A tryptophan on a β-strand sits at the centre of the site considered here, with a histidine, an isoleucine and a tyrosine on nearby stretches of strand. The target is a DUF2442 domain-containing protein from Gammaproteobacteria, and the binder is a nanobody of 122 residues.

Target sequence: MTSLNSTNFNMSIDVKFAQAFELEIWVKTNAGHRIIQLNSRDEHTAACTDDAPYIECGLDAALHDEEWHTLSGNLAAFVSAISGLTLQKVQSIIVRGNGRVDNITLSP

Starting nanobody: QVQLQESGGGLVQAGGSLRLSCAKSGRTFSIEAMGWFRQAPGKEREFVAAIAWNIEFTNYADSVKGRFTILRDKGMNTAYLQMNSLEPEDTAVYYCAAGDSFRSLRRGPDFWGQGTQVTVSS

This is the structural model for those sequences.
Amino acid sequence: MTSLNSTNFNMSIDVKFAQAFELEIWVKTNAGHRIIQLNSRDEHTAACTDDAPYIECGLDAALHDEEWHTLSGNLAAFVSAISGLTLQKVQSIIVRGNGRVDNITLSP
Amino acid sequence: QVQLQESGGGLVQAGGSLRLSCAKSGRTFSIEAMGWFRQAPGKEREFVAAIAWNIEFTNYADSVKGRFTILRDKGMNTAYLQMNSLEPEDTAVYYCAAGDSFRSLRRGPDFWGQGTQVTVSS
């Protein structure tokens, strides 16, 4: 769990997991708070659902192959594309699962 | 075990305000969220509002947005529901709820209070 309270929205995080994991990004938007939940369950789709306060998306299950992977993207663009909302602040990033994380950054 | 005690319910005229309180006690160290549900006569219990305990994060049902505000005081182990611009449709038994996670609060709370009646007269 990392408390950030950032207005920098380009996220990067390195992960190494042997089993399914979840990445939660707690954010404030123009329509209230949301939790972006990314998970690497053994499901074939990266399709997203928007059921406030959760924005849930699948990750490629290959991400829990015991190798290091970099997850990156613009969180503002992500939130806008899925929900039509404007991202205002990244409050916290939480990783759930048994594995390793490194190089958590938020940049302009 | 966690105990939740509501207070602050009552009778109020339409357009009025009430503040509900819910104190948690017992083994509360694992509680990550608190919130409020309500049940009107003949209807199913429905979500009203939730607040994360350790991060400033709230979520509201559409029917109460802009009128209700959920708050918490970590030192008092208490969550509050400030209800403004009350309408007769807000009449219900209001239940405090707590969860070991924000998701469990929304999907099926781990702990419930006994409920407090709110009646809004026209």

All structures and binding changes are computed, not measured, and reflect how a structure prediction model rates each variant's interface. Residues are numbered sequentially along each chain, without an antibody scheme.

In the starting model, the binder's CDR2 lies against target W26 and makes backbone hydrogen bonds to target H33 and Q91. CDR3 touches the same tryptophan and extends to target Q37, Y54 and E56. Each trial modifies the current lead, which is initially the starting nanobody.

## Trial 1: E32Y, T58H and R103S

Binder E32 grazes target R96, and binder T58 hydrogen-bonds to target H33. Binder R103 hydrogen-bonds to target Q37, forms a salt bridge with target E56, and meets target Y54 through packing and a backbone hydrogen bond.

Scoring of E32Y, T58H and R103S together places the variant far below the current lead in predicted binding. The model finds no reliable way to dock it. Serine cannot reproduce arginine's reach or charge, but any of the substitutions could contribute to the loss.

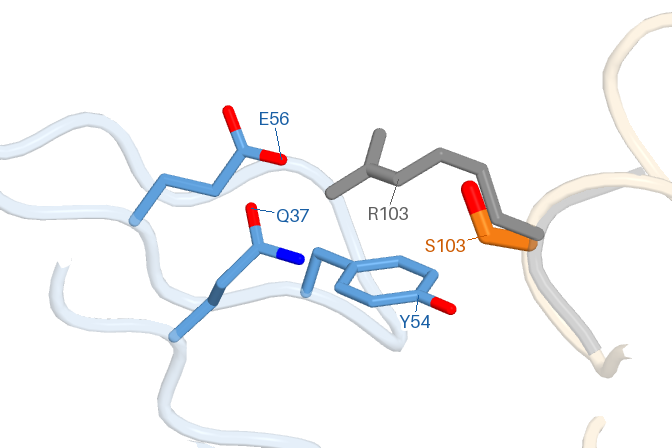
R103S is laid onto the earlier pose beside target Q37, Y54 and E56, with the old side chain gray, the new one orange and target residues blue. These views use one predicted model apiece and draw its polar contacts as dashes; the discussion ignores those that don't recur across predictions.

## Trial 2: N59T, R103Y and R106H

Binder N59 rests on target P53, R103 engages target Q37, Y54 and E56, and R106 hydrogen-bonds to the backbone of target A52. As a result of N59T, R103Y and R106H, predicted affinity falls sharply, and the binder's placement becomes uncertain. Removing both arginines may deprive CDR3 of polar anchors, although the individual effects cannot be separated.

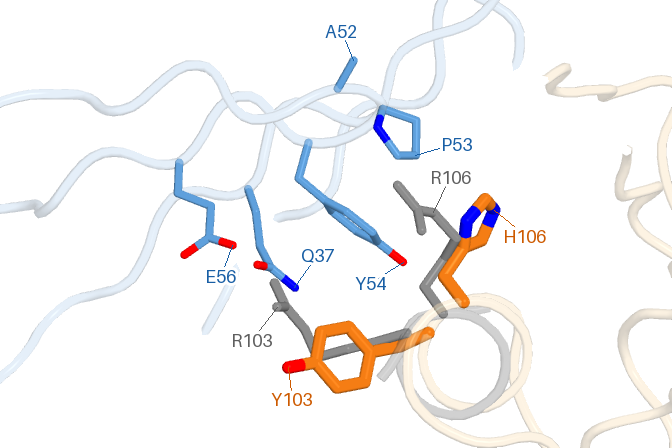
R103Y and R106H are shown with target Q37, A52, P53, Y54 and E56.

## Trial 3: R103V

Here only the binder arginine that reaches target Q37, Y54 and E56 changes. When introduced into the binder, R103V severely impairs modelled binding, and no dependable complex emerges. Losing this arginine is therefore sufficient for a large decline, probably because a short, nonpolar valine can supply neither the salt bridge nor the side-chain hydrogen bond.

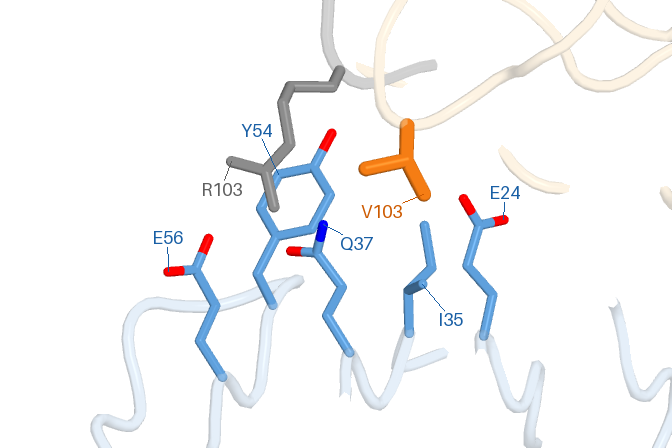
R103V is shown with target E24, I35, Q37, Y54 and E56.

## Trial 4: F57W

Binder F57 nestles among target W26, H33, R34, I35 and P53, and F57W enlarges its ring system. Scoring puts this variant's predicted binding far below that of the current lead, with no settled pose. A likely explanation is that the space fits a phenyl ring closely, so that an indole displaces the neighbouring CDR2 backbone.

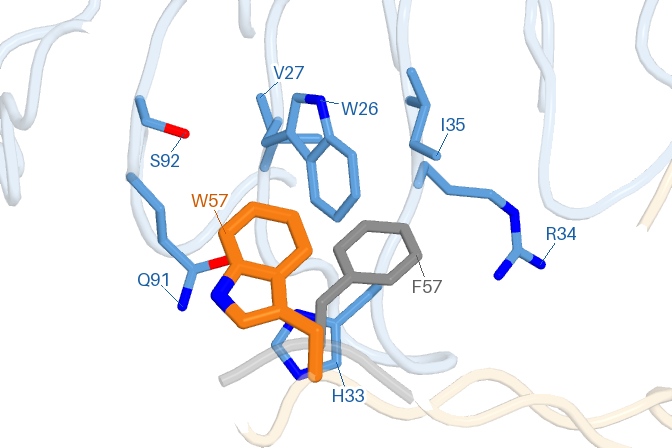
F57W is shown with target W26, V27, H33, R34, I35, Q91 and S92.

## Trial 5: R103L

R103L puts leucine in place of the arginine that lies on target Y54 and bonds to target Q37 and E56. As a result, expected affinity drops steeply, and the model cannot place the binder with confidence. Leucine reaches farther than valine yet also fails, which suggests that hydrophobic contact cannot replace the guanidinium group.

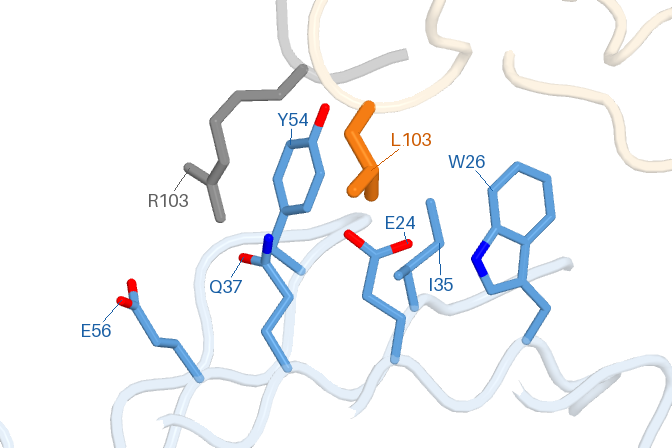
R103L is shown with target E24, W26, I35, Q37, Y54 and E56.

## Trial 6: S101T

Binder S101, in CDR3, has no consistent contact with the target. When introduced, S101T improves predicted binding, and this variant becomes the current lead.

T101 only brushes target R96, while binder R107 gains a salt bridge with target E56. The β-branched threonine may bias the loop toward a useful conformation, since its direct contact seems too slight to explain the gain.

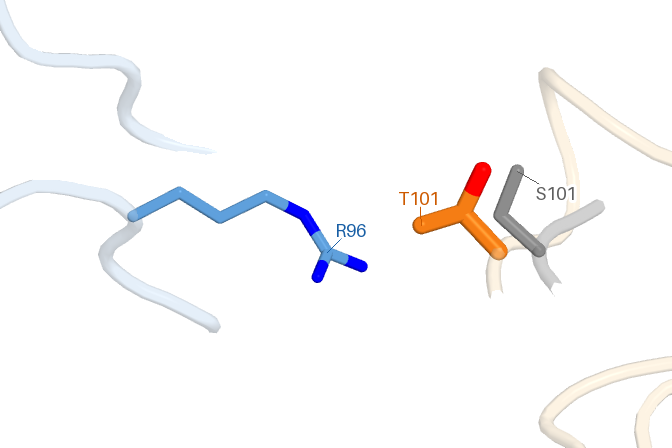
S101T is shown with target R96.

## Trial 7: E56D

The binder's own E56 makes backbone hydrogen bonds to target H33 and Q91, and E56D shortens its side chain. Scoring places the variant about level with the current lead in predicted binding, so the lead is unchanged.

D56 keeps those bonds, as is reasonable for main-chain interactions. The salt bridge from binder R107 to target E56 disappears without evident cost, so it probably contributes little.

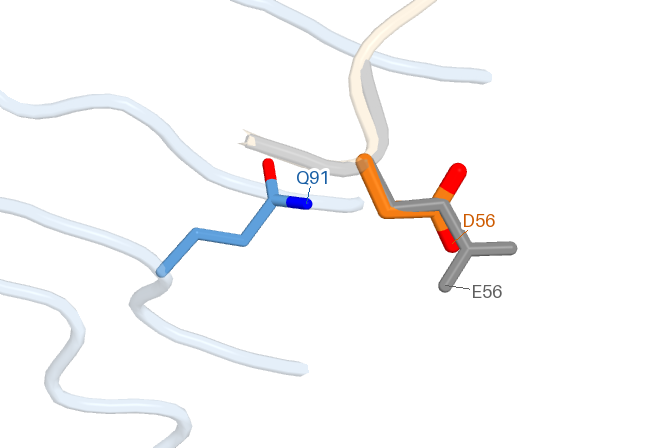
Binder substitution E56D is shown with target Q91.

## Trial 8: F102Y

Binder F102 lies against target W26 and I35, and F102Y adds a hydroxyl to its ring. With this substitution, computed affinity holds roughly steady, and the current lead stays.

Y102 covers the same target residues, suggesting that the shared aromatic ring does the work. Elsewhere, binder N59 gains a hydrogen bond to the backbone of target H33, and binder R106 settles against target P53, without a clear benefit.

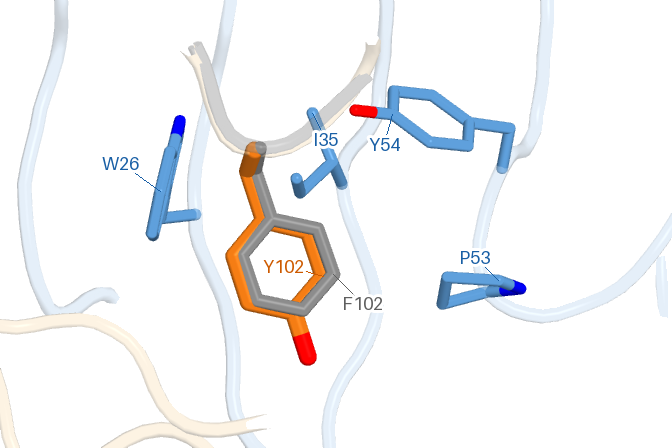
F102Y is shown with target W26, I35, P53 and Y54.

## Trial 9: T58G

In the current lead, T58 makes a backbone hydrogen bond to target H33. Introducing T58G greatly weakens predicted binding and leaves no trustworthy pose. Glycine has the main-chain atoms needed for the bond, but its flexibility may make the bonding geometry harder to hold. A side chain can thus matter even where the contact runs through the backbone.

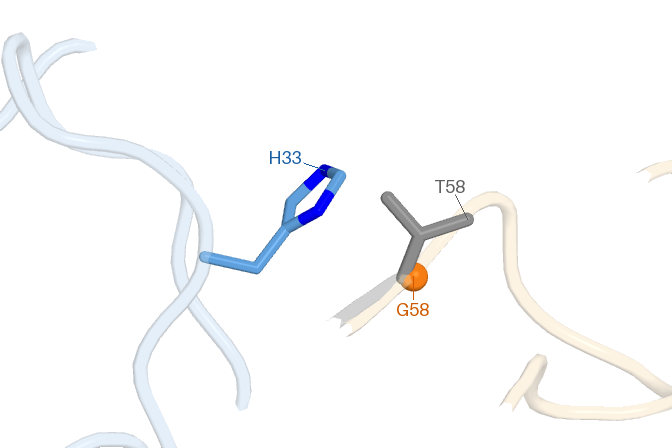
T58G is shown with target H33.

## Trial 10: E56D, F102Y and R106L

Binder E56 bonds through the backbone to target H33 and Q91, F102 covers target W26 and I35, and R106 now only skims target A52 and P53. Scoring of E56D, F102Y and R106L together places predicted binding above that of the current lead. All three are carried forward with S101T.

D56 and Y102 preserve the earlier contacts, while L106 packs against target P53 and Y54. Binder E32 gains contact with target M1, binder N59 bonds to the backbone of target H33, and binder I55 leaves target Q91. Leucine plausibly suits the proline and tyrosine rings, and the other two substitutions are neutral singly. However, R106L is not tested alone, so the gain belongs to the combination.

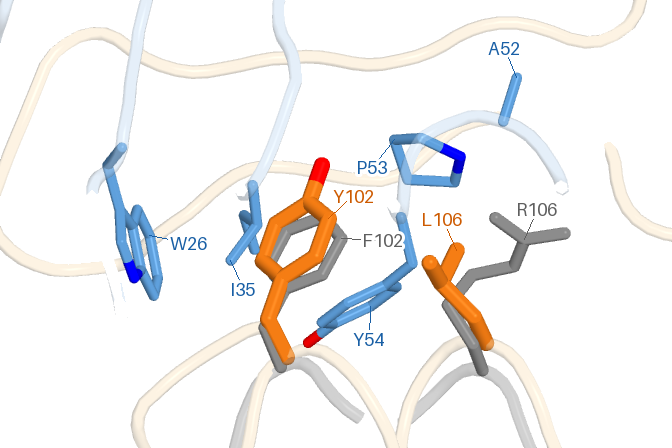
F102Y and R106L are shown with target W26, I35, A52, P53 and Y54.

## Trial 11: F57L

Binder F57 contacts target W26, H33, R34 and I35, and F57L exchanges its ring for a smaller aliphatic group. As a result, predicted affinity decreases greatly, and no convincing pose remains. With tryptophan also disfavored, the position appears to need phenylalanine's size and flat shape as well as its hydrophobicity.

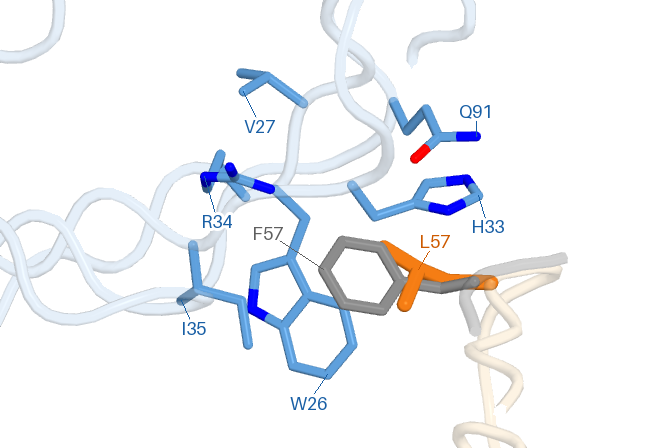
F57L is shown with target W26, V27, H33, R34, I35 and Q91.

## Trial 12: T58S

T58S removes a methyl group from binder T58, whose backbone bonds to target H33. When introduced, it has essentially no effect on modelled binding, and the current lead keeps threonine.

S58 retains the bond, although binder E32 loses contact with target M1. Set beside glycine, this result suggests that a small hydroxyl-bearing side chain is enough to support the local backbone.

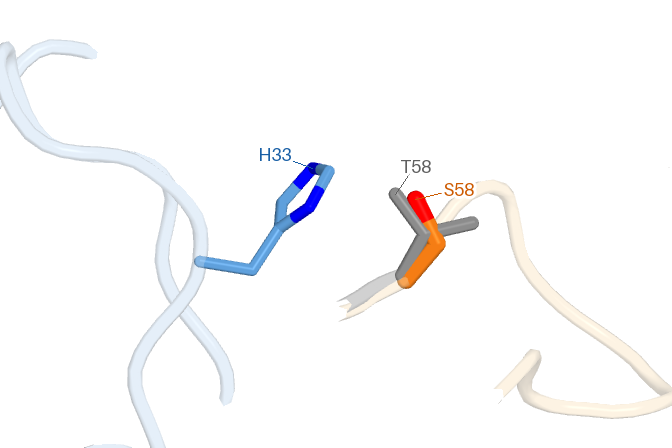
T58S is shown with target H33.

## Trial 13: F57L, N59Y and R103G

Binder F57 sits against target W26 and H33 through I35, N59 touches target P53 and bonds to the H33 backbone, and R103 holds target Q37, Y54 and E56. Scoring of F57L, N59Y and R103G puts expected binding far below that of the current lead, with no reliable docking.

F57L alone is already damaging, as are the single replacements of R103. The trial therefore says little about N59Y.

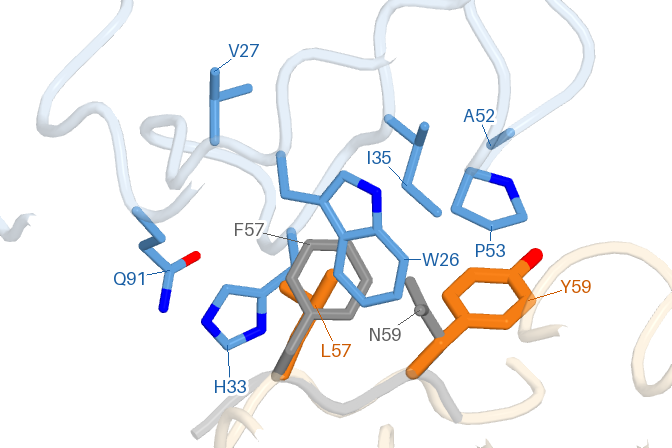
F57L and N59Y are laid onto the earlier pose with target W26, V27, H33, I35, A52, P53 and Q91.

## Trial 14: D100P, T101R and L106R

Binder D100 has no persistent target contact, T101 grazes target R96, and L106 rests on target P53 and Y54. As a result of D100P, T101R and L106R, computed affinity falls substantially.

P100 also makes no steady contact. R101 forms salt bridges with target E22 and E24 but presses against the positively charged target R96, while R106 scarcely reaches target P53. Binder I55 regains target Q91, and binder E32 loses target M1. Charge repulsion, lost packing or a proline-constrained loop could each outweigh the new salt bridges.

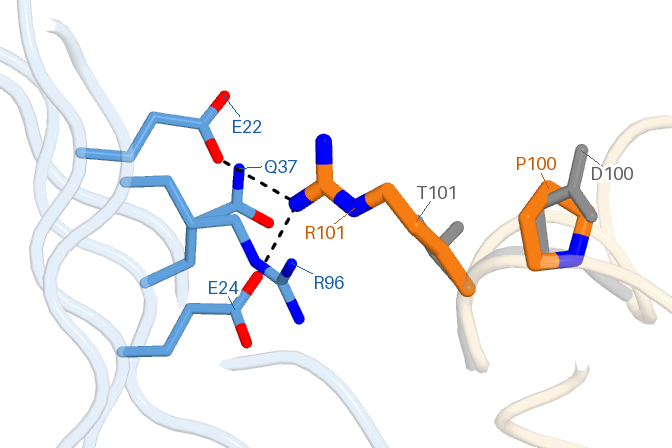
T101R and D100P are shown with target E22, E24, Q37 and R96.

## Trial 15: I55Y

Binder I55 fits against target M1, S3 and W26. When introduced, I55Y strongly impairs predicted binding.

Y55 keeps contact with target S3 and W26, loses M1, and both touches and hydrogen-bonds to target S92. These contacts do not readily explain so large a decline, though the long ring may fit less well than a compact aliphatic group.

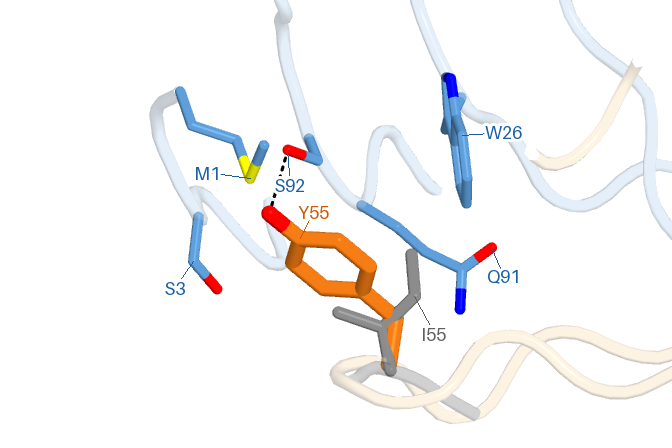
I55Y is shown with target M1, S3, W26, Q91 and S92.

## Trial 16: D56Y, Y102A and R103N

Binder D56 makes backbone bonds to target H33 and Q91, Y102 covers target W26 and I35, and R103 engages target Q37, Y54 and E56. Scoring of D56Y, Y102A and R103N leaves predicted binding far below that of the current lead, and the pose is unresolved. Losing the adjacent ring and arginine probably undermines CDR3, but no single substitution can be blamed.

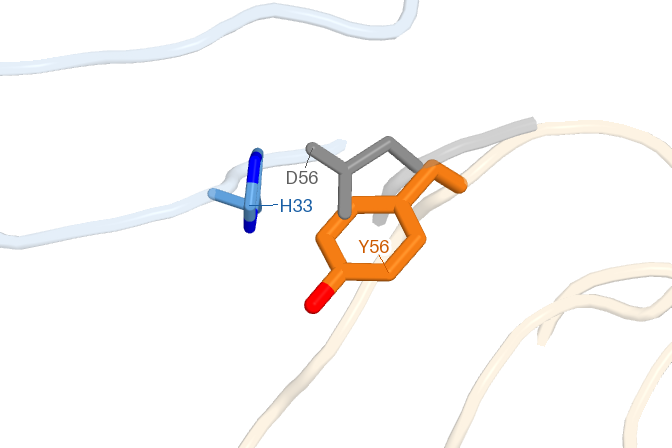
D56Y is laid onto the earlier pose beside target H33.

## Trial 17: D56N, F57Y and T58K

Binder D56 and T58 make backbone bonds to target H33, with D56 also bonding to target Q91. Between them, F57 lies on target W26 and H33 through I35. As a result of D56N, F57Y and T58K, expected affinity decreases sharply, and the model offers no credible complex. A poorly accommodated hydroxyl at binder position 57, or a lysine near target R34, might be responsible, but neither is isolated.

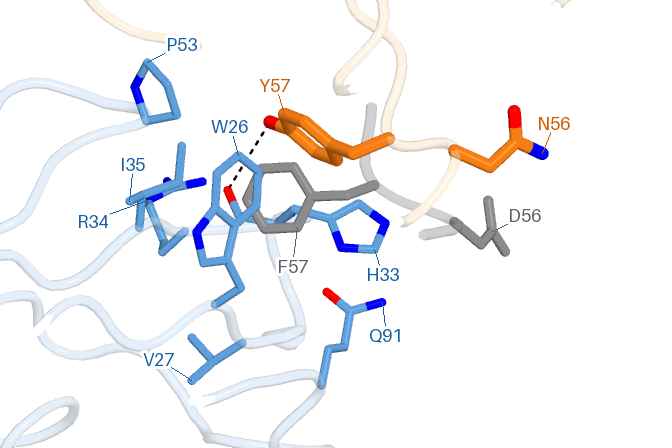
F57Y and D56N are shown with target W26, V27, H33, R34, I35, P53 and Q91.

## Trial 18: E32Y, I55V and L106R

Binder E32 touches target M1 and forms a salt bridge with target R96. Binder I55 contacts target M1, S3 and W26, and L106 lies on target P53 and Y54. Introduced together, E32Y, I55V and L106R severely impair modelled binding, and no pose is well supported. The cause may be cumulative, since the variant removes a complementary charge, trims one hydrophobic side chain and replaces another with a charged one.

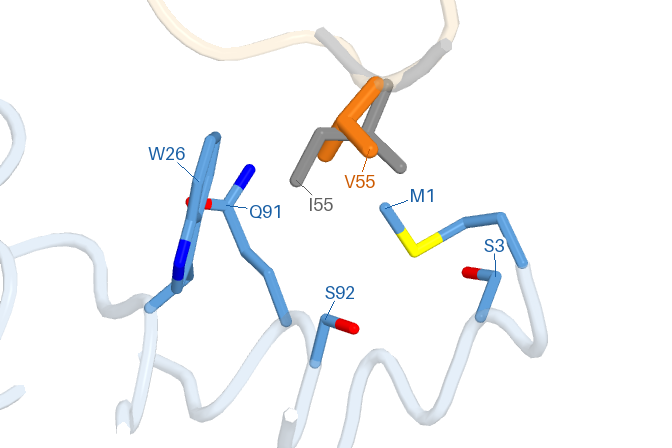
I55V is shown with target M1, S3, W26, Q91 and S92.

## The resulting design and the target's preferences

The best design is the lead from trial 10, carrying E56D, S101T, F102Y and R106L. Its predicted binding is far better than that of the starting nanobody, and its interface is modelled with moderate confidence.

Final nanobody: QVQLQESGGGLVQAGGSLRLSCAKSGRTFSIEAMGWFRQAPGKEREFVAAIAWNIDFTNYADSVKGRFTILRDKGMNTAYLQMNSLEPEDTAVYYCAAGDTYRSLLRGPDFWGQGTQVTVSS

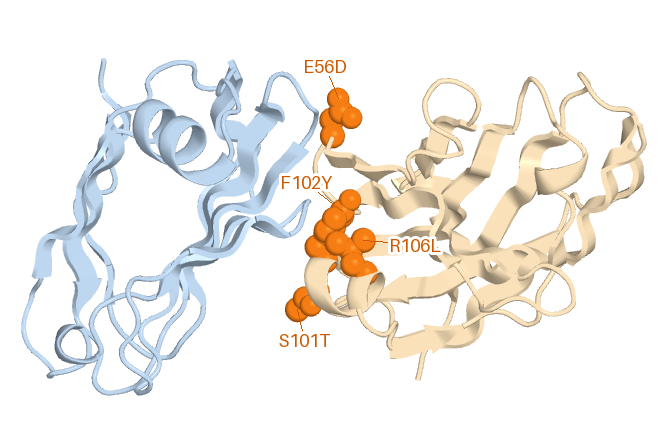
The final complex shows the target in pale blue and the binder in pale orange, with side chains that differ from the start as orange spheres.

The predictions favor a binder that surrounds target W26 with well-fitted nonpolar groups: phenylalanine at binder position 57, isoleucine at 55, and phenylalanine or tyrosine at 102. They also favor arginine at 103, which links target Q37, Y54 and E56. The backbone bonds to target H33 tolerate glutamate or aspartate at binder position 56, and threonine or serine at 58. Threonine is preferred to serine at 101, and leucine at 106, facing target P53 and Y54, is part of the best combination.

The clearest things to avoid in the binder are an aliphatic replacement for R103, tryptophan or leucine at 57, glycine at 58 and tyrosine at 55. Every combination that removes R103 also fares poorly. In these predictions, preserving the close fit around target W26 and the arginine's polar network counts for more than adding hydrogen bonds or salt bridges at the edge of the site.